# Designing a minibinder against a putative restriction endonuclease domain-containing protein from Anaerolineae

Target sequence: MFHTVERHSLEAFEKVISLPENVDKRFEYIAGEICEVPSNPLASQIAMLIGAMLTIFVRQHRLGHVTGSDSGYMVGGDRYAPDVAFISIEKHPDTLPYNIGYLPMPPDLAVEVVSPSDEPRQRSIKITNYLAAGTVVWMVYPLARELEVHAQGQRVRIYGVEDTLEGGDLLPGFEMAIKDIFPTDSEAAGA

Starting binder: MDDDLTEDEKLALAALEAFEDGEAVEFMREKLGADLDDEDARRAAVVELVELMELGQRIRRRR

Modelled complex:
């Protein structure tokens, strides 16, 4: 009888996330590592700003679905929970399921907001694996107030606060001023 | 300067350039010989690509 269970196999990942003490935690599976995703208030706020603009546009034009950080996706052999994601109506024409944590397909767009706990190696692995699955990635850097666009066949593009991101073929007609995805001083100060 | 690089160092710089150009998938398929339809092979190739990128970044910093 052969035992094929590894400490960091996907089967092991599924066991860990199913434990009762883990029901309120968010996990990713990144190249054999089981990673709990910690809370980050600023990253959450930036994700909500992006998610709001995406949701309004996507619903208005009936382009598909937008999800937040609690929706997982199967990406190659990995399991990710991007801070915001978009799935086109062509890829998923029906309503999203409510009984699963990881959708059995990659998103068309994943938005990842960098936090202090992010490891550069894991970030590169995720970007590469997303692109291999056909996903466009927006990497947001809160301290630099920059957004990087990663897409298969395109040189990495960096957008700063004076720039406007266009949705291109992915989101035809979508525009997002980069300054709008970051909280202003009046919002932070509360004055 | 390219004449001073080993074959492994050339491959590492190529991996980094491919990632920056959005060509990491083609690099994995063509240079690493990966079967990207097989999940285990794809995962291994992504890890190998990222290791090459890390080496490429070290070489670029020294130059």
């Amino acid at each position: 009888m052969f035992h094929t269970v590894e400490r960091h196999s996907l089967e092991a990942f599924e066991k860990v996330i199913s434990l009762p003490e883990n029901v309120d935690k968010r996990f990713e599976y990144i190249a054999g590592e089981i990673c709990e995703v910690p809370s980050n208030p600023l990253a959450s706020q930036i994700a909500m700003l992006i998610g709001a603009m995406l949701t309004i546009f996507v619903r208005q034009h009936r382009l598909g679905h937008v999800t937040g950080s609690d929706s997982g996706y199967m990406v190659g052999g990995d399991r990710y929970a991007p801070d915001v994601a978009f799935i086109s109506i062509e890829k998923h024409p029906d309503t999203l399921p409510y009984n699963i944590g990881y959708l059995p397909m990659p998103p068309d767009l994943a938005v990842e907001v960098v936090s202090p706990s992010d490891e550069p190696r894991q970030r590169s692995i995720k970007i590469t694996n997303y692109l291999a699955a056909g996903t466009v990635v927006w990497m947001v850097y809160p301290l630099a107030r920059e957004l990087e666009v990663h897409a298969q066949g395109q040189r990495v593009r960096i957008y700063g606060v004076e720039d406007t991101l266009e949705g291109g073929d992915l989101l035809p007609g979508f525009e997002m001023a980069i300054k709008d995805i970051f909280p202003t001083d009046s919002e932070a100060a509360g004055a | 300067m390219d004449d001073d690089l080993t074959e492994d160092e050339k491959l590492a710089l190529a991996a980094l350039e491919a990632f920056e150009d959005g060509e990491a998938v083609e690099f994995m398929r063509e240079k690493l010989g990966a079967d990207l339809d097989d999940e285990d092979a794809r995962r291994a190739a992504v890890v190998e690509l990222v290791e090459l990128m890390e080496l490429g970044q070290r070489i670029r910093r020294r130059r």

All structures and binding effects described here are computed, not measured.

## Mutant 1

Problem: The starting binder is the first reference. Its A24, in helix 2, grazes target T128, and its E54, in helix 3, forms a salt bridge with target R121. What do A24L and E54S do together?

Solution: Computed binding goes down sharply. L24 packs against target T128 and L131, but S54 has no lasting contact, and binder R43 leaves target A31. Crowding at 24, the lost salt bridge or both could be responsible.

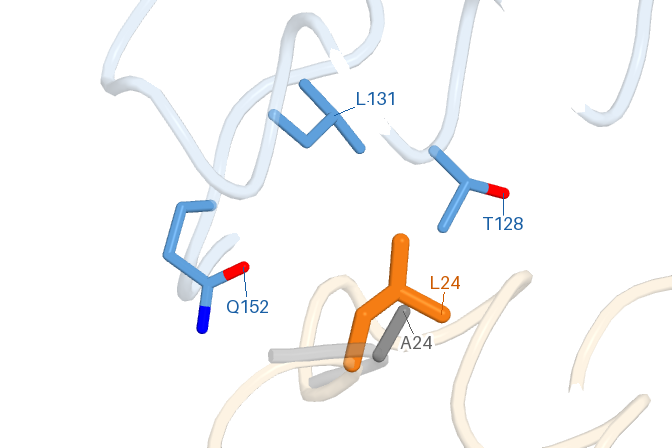
A24L near target T128, L131 and Q152, with the old side chain gray, the new one orange and target residues blue. The close-ups each come from a single predicted structure, whose polar contacts are dashed; the description keeps to bonds found in a majority of the models.

## Mutant 2

Problem: Binder F19, in helix 1, rests on target I127 and H150, V25 on target A132 and Q152, and V50 on target R121, S124 and I125. How does F19H with V25Y and V50I fare?

Solution: The mutant takes computed binding far down. I50 keeps the valine's partners, but H19 loses H150, Y25 loses Q152, and binder V46 slips off target T128. A more polar ring at 19 or extra bulk at 25 or 50 may loosen the fit.

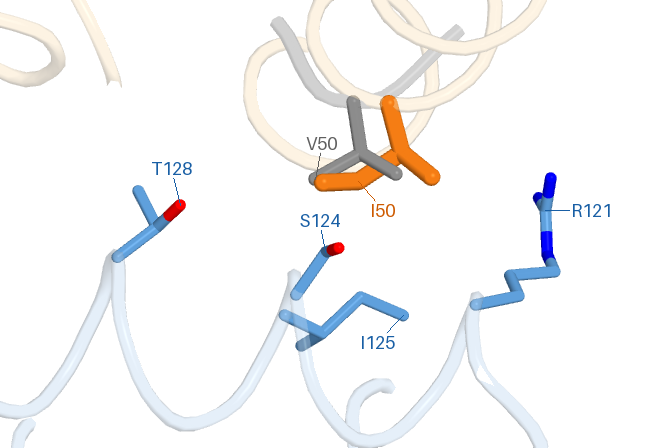
V50I beside target R121, S124, I125 and T128.

## Mutant 3

Problem: In binder helix 3, R42 brushes target G76, N129 and A132, V50 sits against the target helix bearing R121, and E54 pairs with R121 itself. What follows from R42M, V50T and E54R?

Solution: Computed binding goes down steeply, and the binder cannot be placed reliably. Threonine brings a hydroxyl into a packed site, which may be costly, but the effects of the three substitutions cannot be separated.

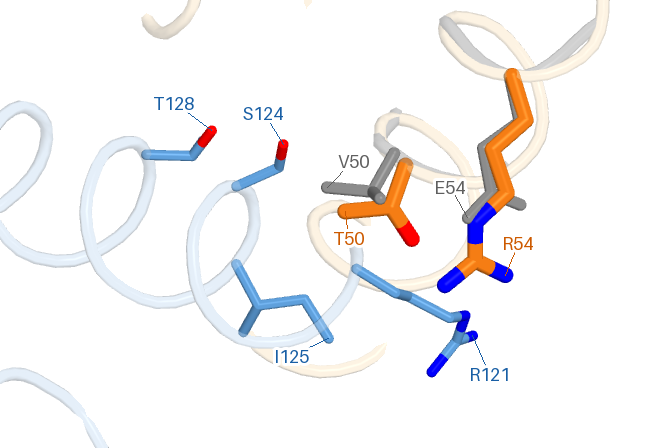
V50T and E54R overlaid on the reference pose, near target R121, S124, I125 and T128.

## Mutant 4

Problem: At the end of binder helix 1, E20 hydrogen-bonds backbone to backbone with target V156, and D21 forms a salt bridge with target R155. E54 pairs with target R121. What happens with E20Q, D21N and E54R?

Solution: Computed binding holds about level, so the reference stays. Q20 keeps the backbone bond, N21 hydrogen-bonds to R155 and the backbone of target Q154, and R54 packs against R121. Binder E17 picks up a salt bridge with R155, which may help offset the lost charge pairs.

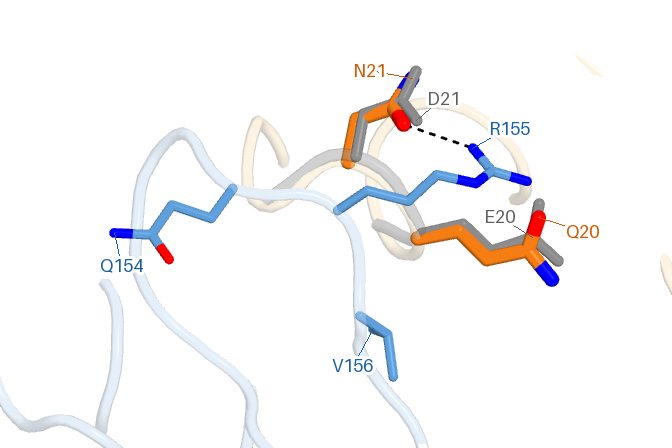
D21N and E20Q with target Q154, R155 and V156.

## Mutant 5

Problem: Neither E23 in binder helix 2 nor A41 in helix 3 keeps a contact with the target. What is the effect of E23D with A41P?

Solution: Computed binding goes a long way down, and no dependable pose emerges. The cause may lie in the binder's own fold: proline lacks the backbone NH that a helix uses for hydrogen bonding, and aspartate is a poorer helix former than glutamate.

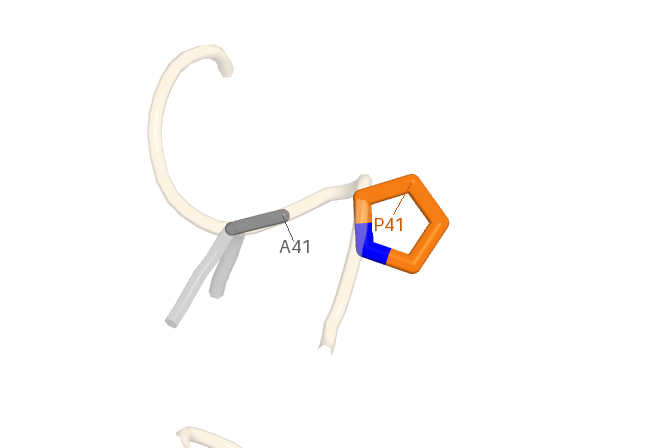
A41P overlaid on the reference pose, with no target residue near enough to show.

## Mutant 6

Problem: Binder E20 bonds to the backbone of target V156, while V25 nestles against target A132 and Q152. How does the pair E20P and V25W compare with the reference?

Solution: Down goes computed binding, by a wide margin. The binder adopts a different pose, in which neither new residue holds a target contact. Proline may disturb the backbone pairing, and tryptophan may be too large for the valine's site.

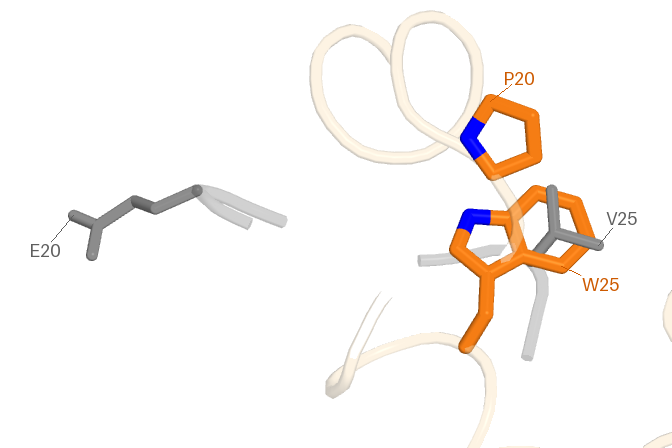
V25W and E20P, with the old binder overlaid on the new pose and no target residue near enough to show.

## Mutant 7

Problem: Binder F19 lies on target I127 and H150, the loop residue G22 bonds backbone to backbone with target G153 and Q154, and E39 touches target G77. What do F19L, G22L and E39Q do?

Solution: Computed binding goes down heavily, with no trustworthy placement of the binder. G22L is a plausible cause, since glycine permits close approaches and backbone angles that leucine does not, but it is not tested alone.

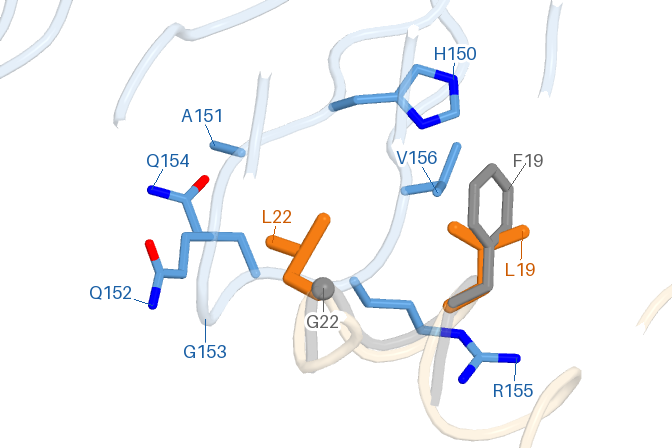
F19L and G22L overlaid on the reference pose, beside target H150 through V156.

## Mutant 8

Problem: R43, in binder helix 3, leans on target A31. What does R43Q do on its own?

Solution: Computed binding goes up, and this mutant becomes the reference. Q43 still leans on A31, so the contacts do not explain the gain. One possibility is that a neutral side chain is more comfortable near the target's positively charged R7.

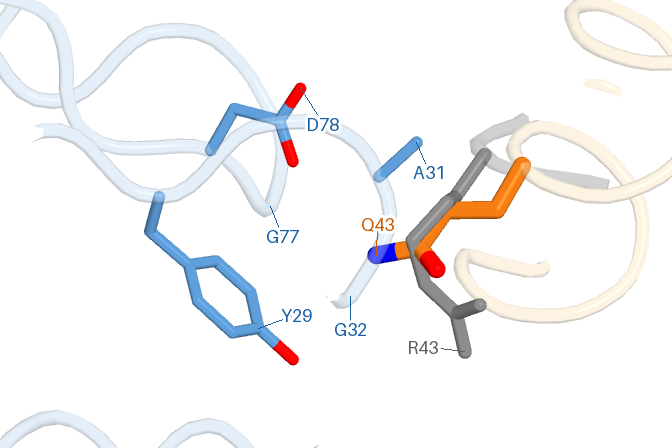
R43Q among target Y29, A31, G32, G77 and D78.

## Mutant 9

Problem: In the new reference, binder D21 pairs with target R155 and bonds to the backbone of target Q154, while L49 packs against target T128. What comes of D21N with L49A?

Solution: There is little change in computed binding, and neither substitution is kept. N21 hydrogen-bonds to both of the aspartate's partners. A49 no longer reaches the target, and binder F19 loses target I127 and H150. New packing of binder V46 on target N129 and binder E54 on target R121 may compensate.

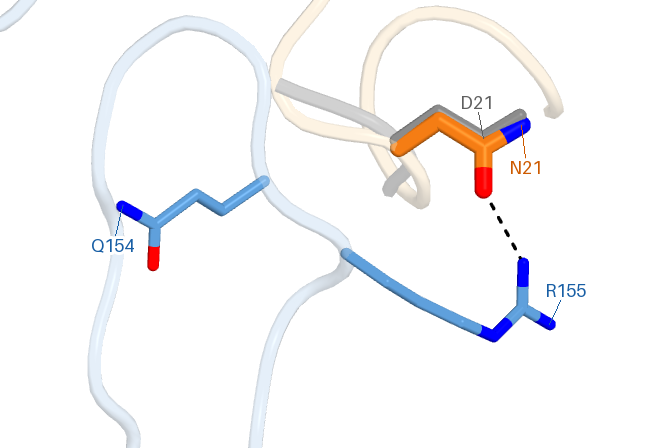
D21N next to target Q154 and R155.

## Mutant 10

Problem: Binder E20 holds target V156 through the backbone, and E51, in helix 3, only skims target R121 in this reference. How do E20K and E51D affect binding?

Solution: With this pair computed binding goes up, and both substitutions pass into the reference. K20 keeps the backbone bond despite the reversed charge, and D51 forms a salt bridge with R121. The shorter acid may position its carboxylate better, although the mutant does not isolate that effect.

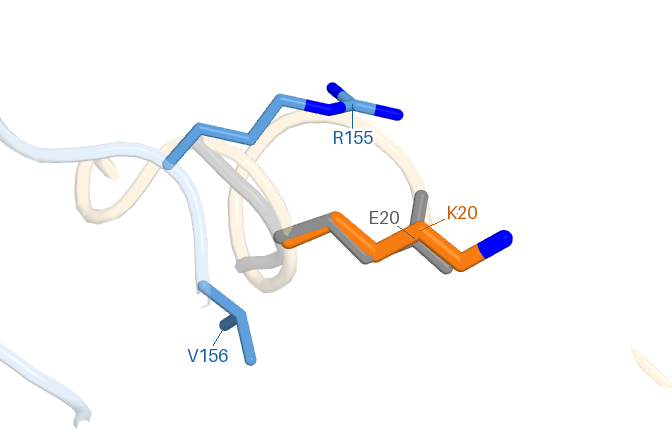
E20K alongside target R155 and V156.

## Mutant 11

Problem: Binder D21 has a salt bridge with target R155. What is the result of D21L?

Solution: Computed binding is about the same, and D21 stays. L21 packs against R155 and bonds to its backbone, while binder F19 loses target S124. Arginine has a hydrocarbon stretch as well as a charged tip, so nonpolar packing may stand in for the charge pair.

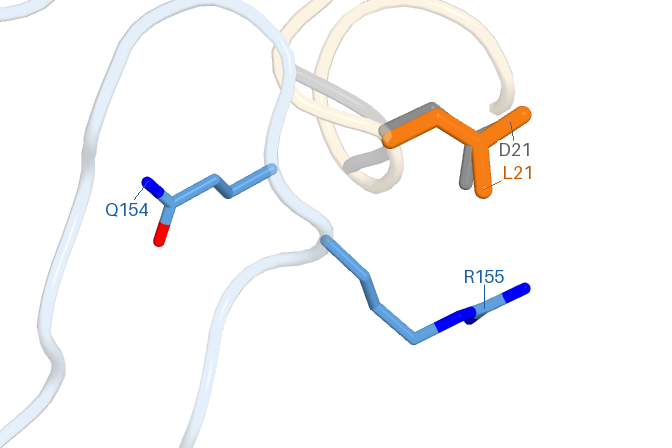
D21L beside target Q154 and R155.

## Mutant 12

Problem: Binder A24 makes only glancing contact with target T128. What does A24W do?

Solution: It sends computed binding sharply down. W24 reaches target T128, L131 and A132, but binder F19 loses target S124, G22 loses its backbone bond to target Q154, and V25 loses target A132. The large ring probably wedges the surfaces apart, which also fits the result of mutant 1, with leucine here.

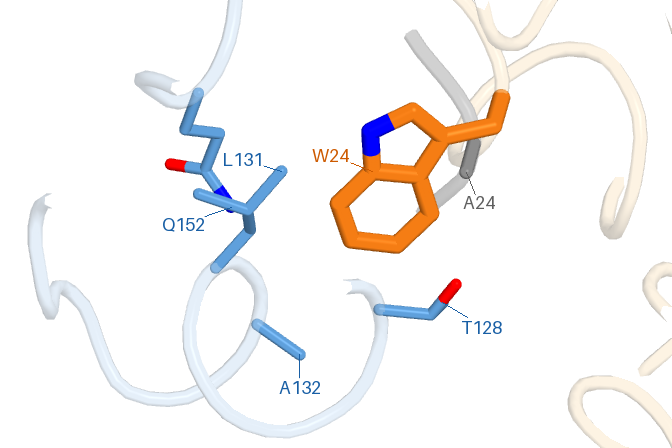
A24W with target T128, L131, A132 and Q152.

## Mutant 13

Problem: E39, in binder helix 3, packs against target G77 and hydrogen-bonds to its backbone. How does E39N fare?

Solution: Computed binding hardly moves, and the reference is unchanged. The shorter N39 keeps the packing without the hydrogen bond, which suggests that this bond contributes little.

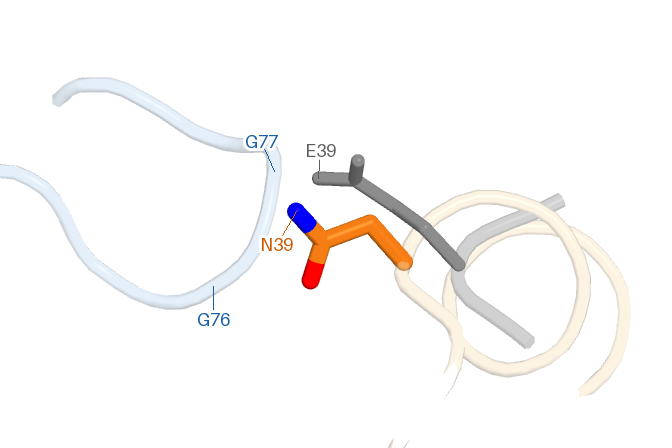
E39N near target G76 and G77.

## Mutant 14

Problem: Binder K20 bonds to the backbone of target V156. In helix 3, R42 lightly touches target G76 and G77, and V47 grazes target R7, A31 and R121. What happens with K20E, R42W and V47L?

Solution: Computed binding goes up, making this the reference. The restored E20 keeps the backbone bond. W42 hydrogen-bonds to target N129 and packs against target A132, and L47 settles on A31. Binder M28 loses target T128, and E39 loses its hydrogen bond to G77. Larger side chains at 42 and 47 probably fill spare room, though no single substitution can claim the gain.

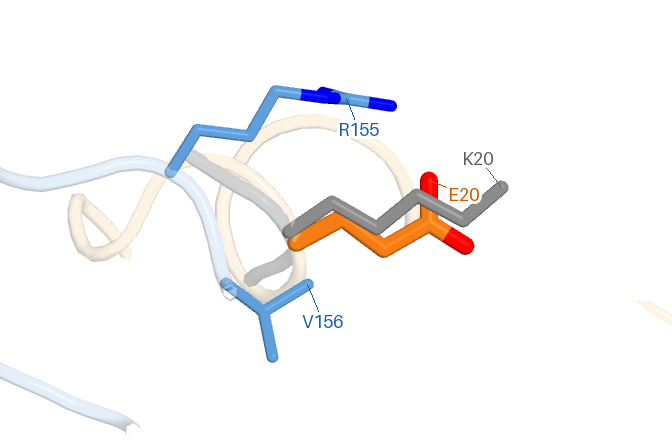
K20E next to target R155 and V156.

## Mutant 15

Problem: Binder D21 still forms its salt bridge with target R155. What does D21N do by itself?

Solution: It leaves computed binding essentially level and is not adopted. N21 hydrogen-bonds to R155 and to the backbone of target Q154. As with leucine, the result suggests that a negative charge is optional here.

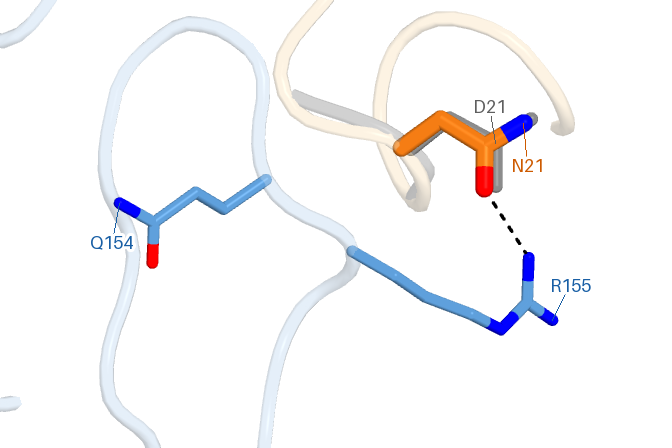
D21N with target Q154 and R155.

## Mutant 16

Problem: Binder E54 is paired by charge with target R121. What is the effect of E54I?

Solution: Computed binding goes down, so E54 remains. I54 packs against R121, binder L47 gains target I125, and F19 loses target S124. Isoleucine's packing apparently does not repay the lost salt bridge. That bridge looks helpful rather than essential, since mutant 4 holds level with arginine here alongside other substitutions.

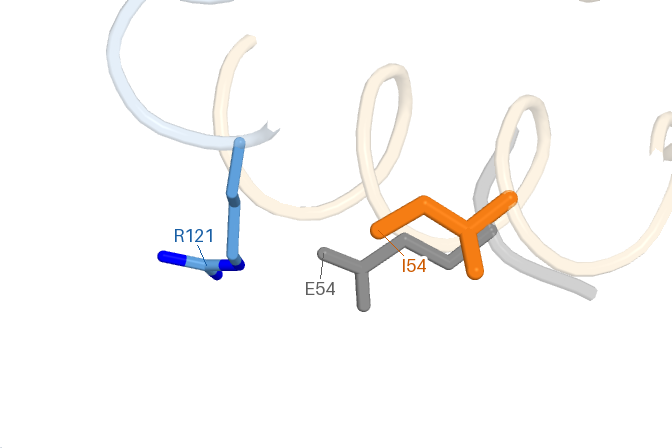
E54I against target R121.

## Mutant 17

Problem: Along binder helix 3, L49 rests on target T128 and E54 pairs with target R121. What do L49V and E54K do together?

Solution: The pair drives computed binding far down. Neither new side chain keeps a target contact, and again binder L47 gains target I125 while F19 loses target S124. Losing both attachments at once may be the cause, since mutants 4 and 9 each tolerate a replacement at just one of these positions.

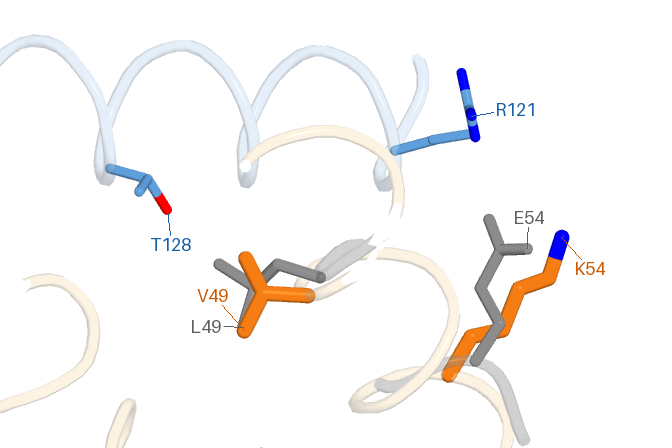
E54K and L49V near target R121 and T128.

## Mutant 18

Problem: Binder F19 packs against target S124, I127 and H150, and D21 pairs with target R155. How does F19Y with D21N compare?

Solution: Computed binding is about unchanged, and the reference stands. Y19 keeps the phenylalanine's partners, and N21 again hydrogen-bonds to R155 and the backbone of target Q154. Since D21N alone is neutral, the site appears to accept the ring's added hydroxyl.

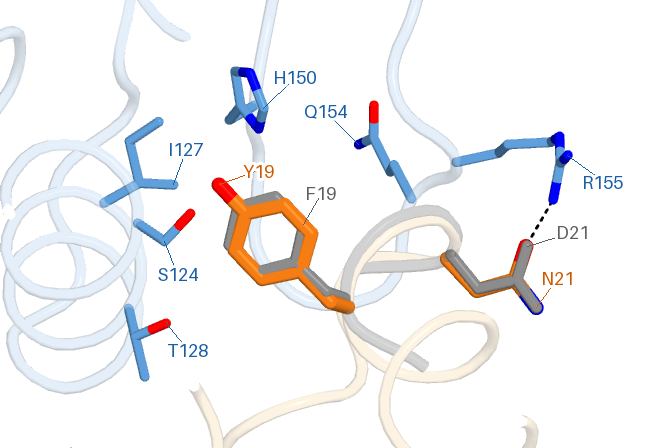
F19Y and D21N with target S124, I127, T128, H150, Q154 and R155.

## The final design

Mutant 14 is the best overall, with a confidently modelled interface and computed binding far above the start. It carries R42W, R43Q, V47L and E51D, all in helix 3.

Final binder: MDDDLTEDEKLALAALEAFEDGEAVEFMREKLGADLDDEDAWQAAVLELVDLMELGQRIRRRR

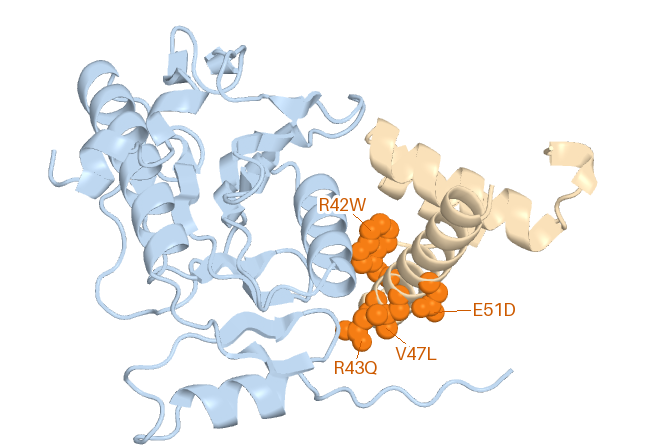
The whole final complex, with the target pale blue, the binder pale orange and side chains that differ from the start as orange spheres.

## What the target wants

The predictions favor a binder whose helix 3 lies along the target helix spanning R121 to A132. Nonpolar V46, L49 and V50 supply packing, and the acids D51 and E54 pair with target R121. Binder W42 offers a large ring to target N129 and A132, and L47 covers target A31. Neutral, polar Q43, the only substitution to raise computed binding alone, hydrogen-bonds to target R7 in the final model.

The other attachment relies largely on backbone: binder E20 bonds to target V156, and G22 to target G153 and Q154. Around it, the predictions favor phenylalanine or tyrosine at binder position 19, alanine at 24 and a compact valine at 25. Positions 20, 21 and 39 accept some changes of side chain and charge.

The predictions argue most directly against a bulky residue at binder position 24 and against trading the acid at 54 for isoleucine. Proline at 20 or 41, leucine at 22 and large rings at 25 also look risky, though each appears only in combination with other substitutions.